# Designing a minibinder against pyruvate synthase

The target is pyruvate synthase, or possibly one domain of it: MVNMIEIRFHGRGGQGAKSAAQLVAESALDDGKYIQAFPEYGPERSGAPMKTFVRISDTPIKTYQPVVNPNIVIVIDPTLLDSVDVTEGLGKDGILLVNTKYDAKSIKKKTKFGGKVYVVDATKIALETLKRNIPNIAMLGALIKITNIVDISKLKEKIKAMFLKKLGEELTKANIEALMRGYKEVRGE

The starting minibinder is: SPEEEEIKIIFRKMYDIPGFSIKVLKEYIEFLKELAEEYKDNPRIHWLIKFFIEILERELEKRR

Every structure and every effect on binding described here is computed, not measured.

## The nonpolar middle of the interface

Phe51, on the binder's third helix, packs against target Gln36, Phe38 and Tyr64. Does Phe51Leu favour or disfavour binding?

The prediction strongly disfavours it, and the starting design stays. The variant has no reliable placement on the target, so there are no new contacts to inspect. Leucine's short, branched side chain may fit this surface poorly.

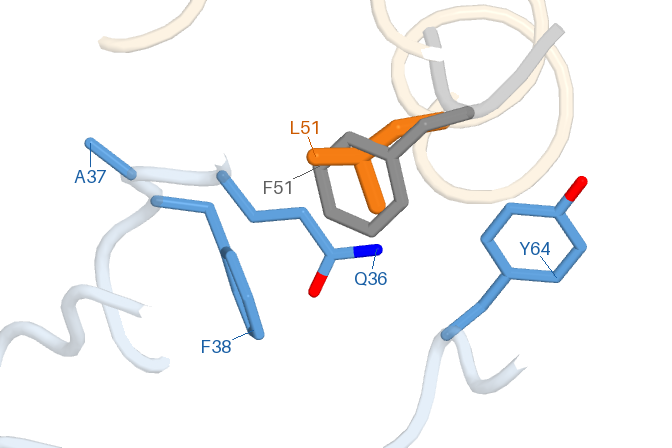
Phe51Leu beside target Gln36, Phe38 and Tyr64, with the old side chain gray, the new one orange and target residues blue. The close-ups each come from a single predicted structure, whose polar contacts are dashed; the text counts only contacts that most of the models share.

Phe11, on the binder's first helix, rests on target Gln22, Ala25, Glu26, Ile35 and Ala37. With Phe11Ile, would the complex be more or less stable?

Much more stable, by prediction, and this becomes the best design so far. Ile11 packs only on target Ile35, but binder Glu4 and Ile7 now reach target Leu29, and binder Tyr15 gains target Ala37. Although some third-helix contacts go, the smaller side chain may let the first helix settle better.

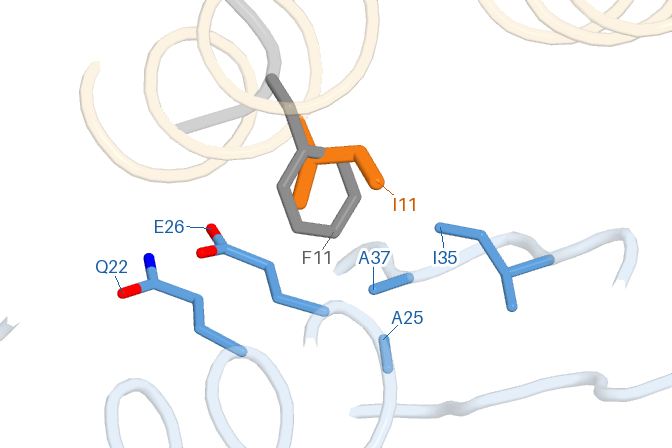
Phe11Ile with target Gln22, Ala25, Glu26, Ile35 and Ala37.

With Ile11 in place, binder Phe51 still touches target Gln36, Phe38 and Tyr64. What does Phe51Leu do to target engagement in this setting?

Engagement is probably much weaker, so Phe51 stays. Leu51 touches the same three residues, while binder Ile11 loses target Ile35. Leucine may seat the helices less well, though the contacts alone hardly explain so large a drop.

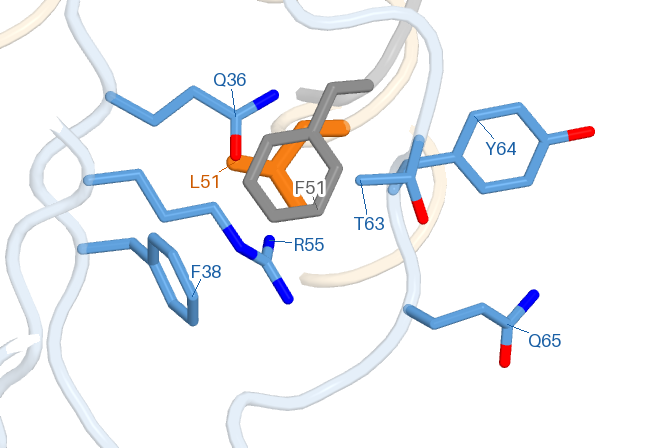
Phe51Leu near target Gln36, Phe38, Thr63 and Tyr64.

## Along the first helix

Binder Arg12 forms a salt bridge with target Glu26. How would you rate Arg12Ala?

Very harmful to predicted binding, and it is dropped. Ala12 only grazes target Gln22, and binder Ile11 again leaves target Ile35. A methyl group offers neither charge nor reach, and the missing bridge probably helped hold this helix in position.

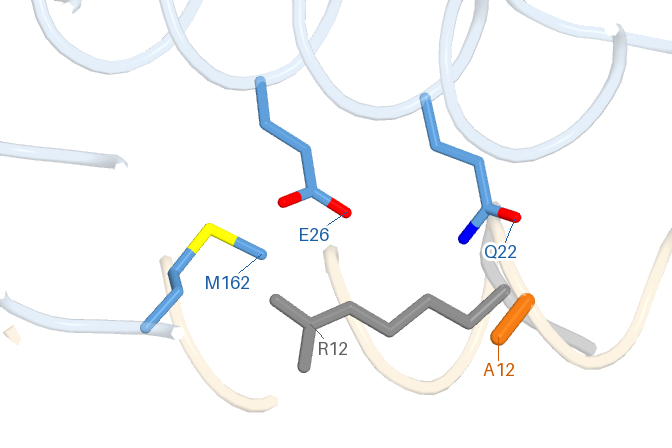
Arg12Ala with target Gln22, Glu26 and Met162.

Binder Tyr15 packs on target Lys18, Gln22, Ala37, Phe38 and Pro39, and hydrogen bonds to Thr52 and the Phe38 backbone. Binder Asn42, in a loop, has no lasting target contact. Which way does Tyr15Leu/Asn42Lys push binding?

Downward, in the model, so neither replacement is kept. Leu15 retains some packing and its backbone bonds to target Lys18, but both tyrosine hydrogen bonds go. Binder Ile17 and Pro18 also leave target Tyr41. Lys42 makes no steady contact, so position 15 is the likelier cause, although this pair cannot establish that.

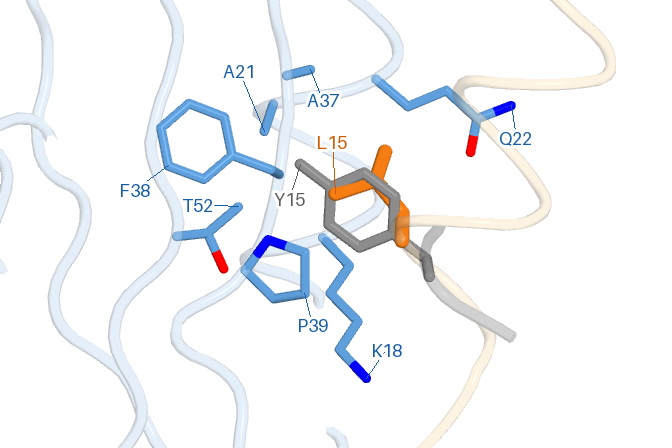
Tyr15Leu among target Lys18, Gln22, Ala37, Phe38, Pro39 and Thr52.

Threonine, like tyrosine, carries a hydroxyl. Given binder Tyr15's bonds to target Phe38 and Thr52, does Tyr15Thr favour binding?

It is predicted to disfavour binding, and Tyr15 remains. Thr15 hydrogen bonds to target Gln22 and packs on Ala37 and Pro39, but misses Lys18, Phe38 and Thr52. A hydroxyl so close to the backbone presumably cannot stand in for one at the end of a ring.

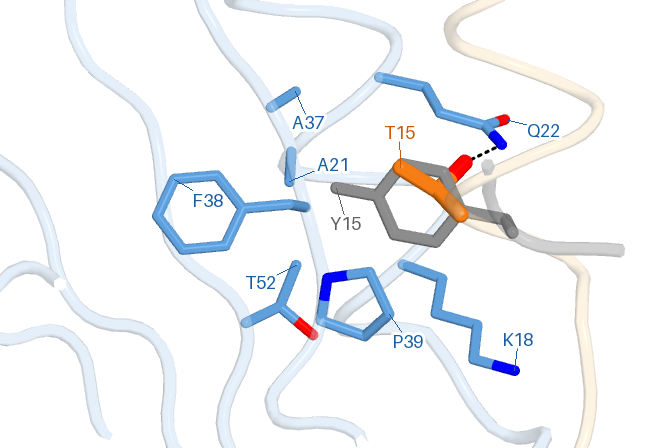
Tyr15Thr with target Gln22, Ala37, Phe38, Pro39 and Thr52.

Binder Glu4 packs on target Leu29 near the like charge of Asp30, while binder Arg12 pairs with target Glu26. Would Glu4Pro/Arg12Lys make the complex more or less stable?

The modelled complex is far less stable, and the pair is set aside. Pro4 has no steady contact, and Lys12 lies against target Gln22 without bridging to Glu26. Binder Ile7 and Lys8 also lose target Leu29. Proline may disturb the helix start, and lysine may lack arginine's reach, but their effects cannot be separated.

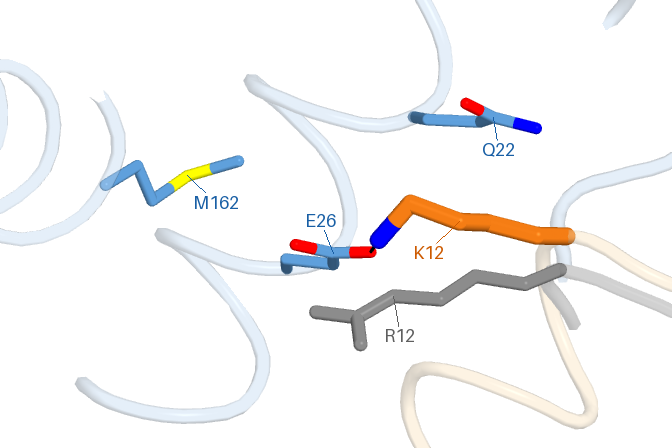
Arg12Lys near target Gln22, Glu26 and Met162.

## Polar side chains on both helices

Arg44, early in the binder's third helix, packs on target Tyr34. What would Arg44Leu mean for engagement?

Probably far weaker engagement, so Arg44 stays. The model finds no dependable arrangement for the complex. One packing contact hardly explains this, but in the starting design Arg44 also hydrogen bonds to the target Leu29 backbone. A long side chain with a polar tip may suit this edge.

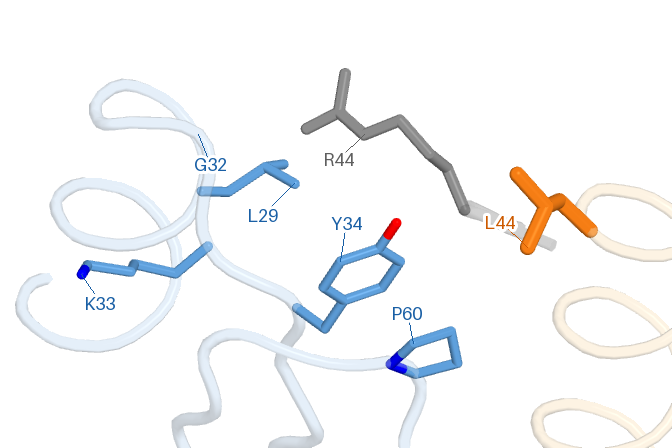
Arg44Leu, laid onto the earlier design's pose, near target Leu29, Gly32, Lys33 and Tyr34.

Further along that helix, binder Arg58 hydrogen bonds to the backbone of target Tyr64. Is Arg58Trp beneficial, harmful or neutral?

Harmful to binding, most likely, and it is not carried forward. Trp58 finds no lasting partner, and binder Lys50 loses target Tyr64. The rigid ring probably cannot reach the backbone as flexible arginine does.

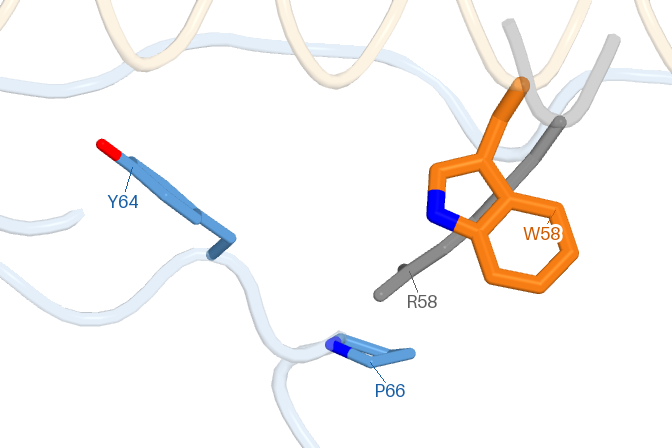
Arg58Trp beside target Tyr64 and Pro66.

Return to binder Tyr15, packed between target Lys18, Gln22 and Ala37 to Pro39, and bonded to Phe38 and Thr52. In which direction does Tyr15Met move binding?

Predicted binding goes down, and tyrosine stays. Met15 packs on all of those residues and bonds to target Lys18 through its backbone, yet makes neither of tyrosine's hydrogen bonds. Binder Glu4, Ile7 and Ile11 lose contacts too. Filling the pocket seems insufficient without satisfying its polar groups.

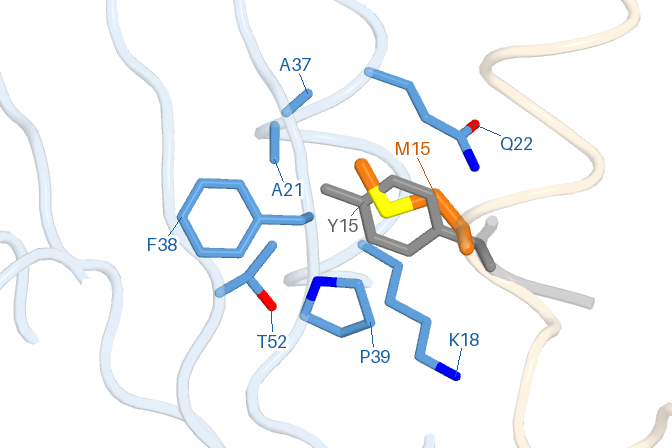
Tyr15Met among target Lys18, Gln22, Ala37, Phe38, Pro39 and Thr52.

Binder Lys8 packs on target Glu26 and Leu29 and forms a salt bridge with Asp30, but also lies near positively charged Lys158. Does Lys8Leu favour or disfavour binding?

It strongly disfavours predicted binding and is discarded. No trustworthy complex emerges. Leucine would remove any repulsion from target Lys158, but pairing with Asp30 on this acidic patch probably matters more.

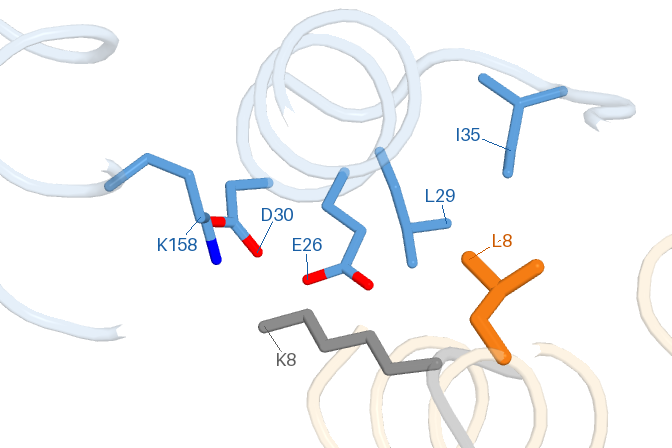
Lys8Leu, laid onto the earlier design's pose, near target Glu26, Leu29, Asp30 and Lys158.

At opposite ends of the binder, Glu4 touches target Leu29 close to Asp30, and Lys62 just brushes target Tyr41. Would the complex be more or less stable with Glu4Arg/Lys62Arg?

More stable, the prediction says, making this the best design so far. Arg4 keeps target Leu29 and hydrogen bonds to the Asp30 backbone. Arg62 packs on target Gly42, and binder Arg44 gains a bond to the target Gly32 backbone. Relieving repulsion near Asp30 is a plausible contribution, but neither replacement is tested alone.

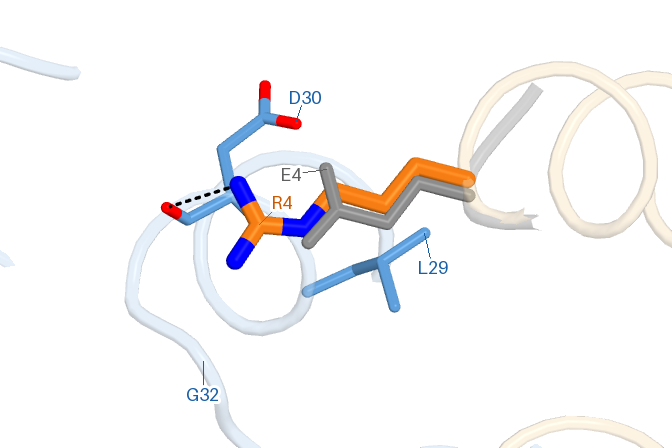
Glu4Arg beside target Leu29, Asp30 and Gly32.

## Around target Phe38, Tyr41 and Tyr64

Binder Glu59 packs on target Tyr41. What consequence do you expect from Glu59Asp, which keeps the charge but is one carbon shorter?

Engagement is predicted to be much weaker, so Glu59 stays. Asp59 still touches target Tyr41, but binder Arg62 loses target Gly42, and binder Arg12 comes near the like charge of target Lys158. Aspartate suits helices less well and may unsettle this end, though the contacts only partly explain the loss.

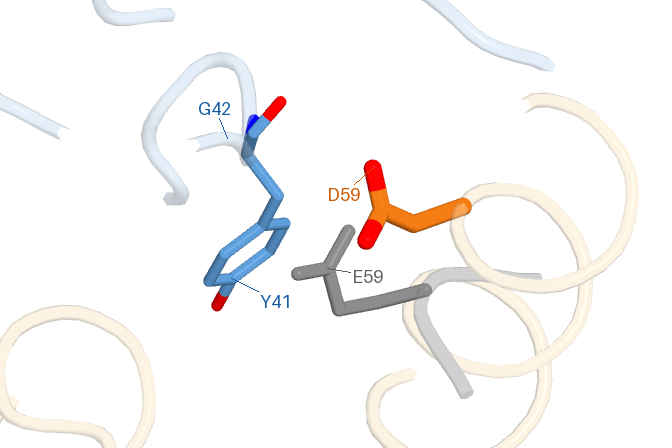
Glu59Asp with target Tyr41 and Gly42.

Binder Phe51 still lies on target Gln36, Phe38 and Tyr64. How would you rate Phe51Met?

Beneficial to binding, most likely, and it becomes the best design so far. Met51 packs on target Lys62, Thr63 and Tyr64. Elsewhere, binder Arg4 gains a salt bridge with target Asp30, binder Ile11 reaches target Gln22, and binder Met14 shifts its packing from target Tyr41 to Phe38. A ring is apparently unnecessary here, and unbranched methionine may adopt a fit that leucine cannot.

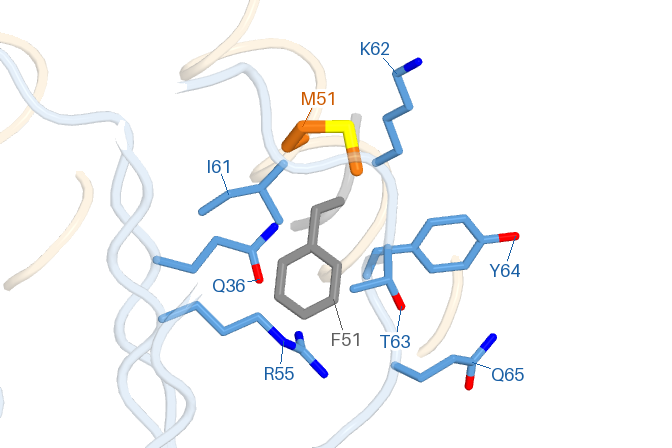
Phe51Met near target Gln36, Lys62, Thr63 and Tyr64.

Binder Met14 packs on target Phe38 and bonds through its backbone to Tyr41, while binder Tyr15 retains its pocket and its bonds to target Phe38 and Thr52. Where does Met14Val/Tyr15Leu push binding?

Sharply downward, by prediction, and both are dropped. Val14 keeps target Phe38 but loses the bond to Tyr41. Leu15 loses target Pro39, Thr52 and both hydrogen bonds, and binder Arg12 parts from target Glu26. A new salt bridge from binder Asp16 to target Lys18 evidently does not compensate. This fits the other losses of Tyr15, although valine's share is unknown.

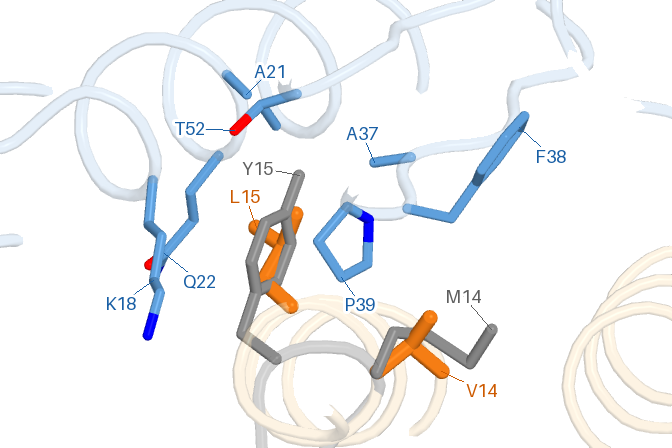
Met14Val/Tyr15Leu with target Lys18, Gln22, Ala37, Phe38, Pro39 and Thr52.

Binder Glu54 packs against target Tyr64. Does Glu54Asn favour or disfavour binding?

It does neither appreciably in the model, so Glu54 is retained. Asn54 packs on the same target tyrosine, suggesting that this contact does not depend on a negative charge.

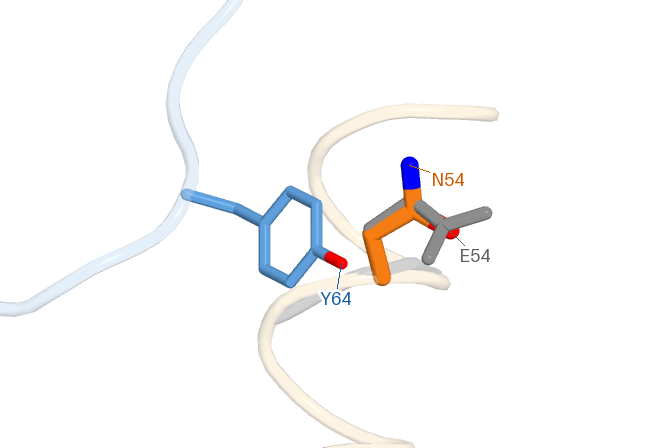
Glu54Asn beside target Tyr64.

## What this target wants from a binder

The best design overall carries Glu4Arg/Phe11Ile/Phe51Met/Lys62Arg. Its modelled interface is confident, and it is predicted to bind far better than the starting design.

Its sequence is: SPEREEIKIIIRKMYDIPGFSIKVLKEYIEFLKELAEEYKDNPRIHWLIKMFIEILERELERRR

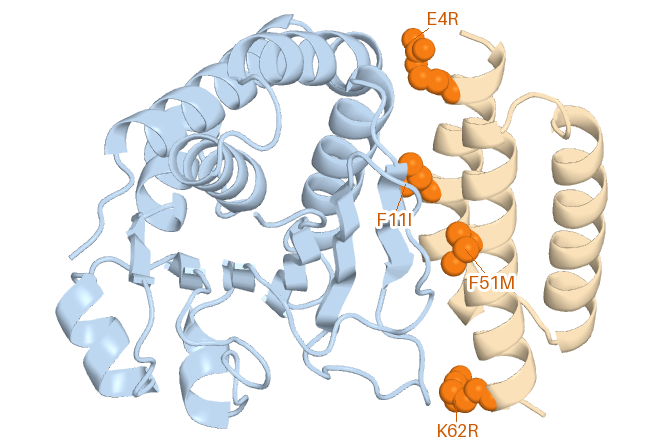
The whole final complex, with the target pale blue, the binder pale orange and side chains that differ from the start as orange spheres.

On the binder's first helix, the predictions favour positive side chains facing the target's acidic patch: Lys8 toward Asp30 and Arg12 toward Glu26. Binder Arg4 also pairs with target Asp30, though it was tested only together with Arg62. At binder position 11, isoleucine is preferred to phenylalanine against target Ile35. Position 15 favours tyrosine, which combines broad packing with hydrogen bonds to target Phe38 and Thr52.

On the third helix, the predictions favour flexible methionine at 51, against target Lys62 to Tyr64. They also favour arginines at 44 and 58, where long polar side chains reach the target's loops, and glutamate at 59, beside target Tyr41. Binder position 54 accepts glutamate or asparagine.

The predictions argue against removing the positive charges at binder positions 8 and 12, trading Tyr15 for a smaller side chain, and placing leucine at 44 or 51, tryptophan at 58 or aspartate at 59. Similar chemistry is no guarantee here: length and shape appear to matter as much as charge or hydrophobicity.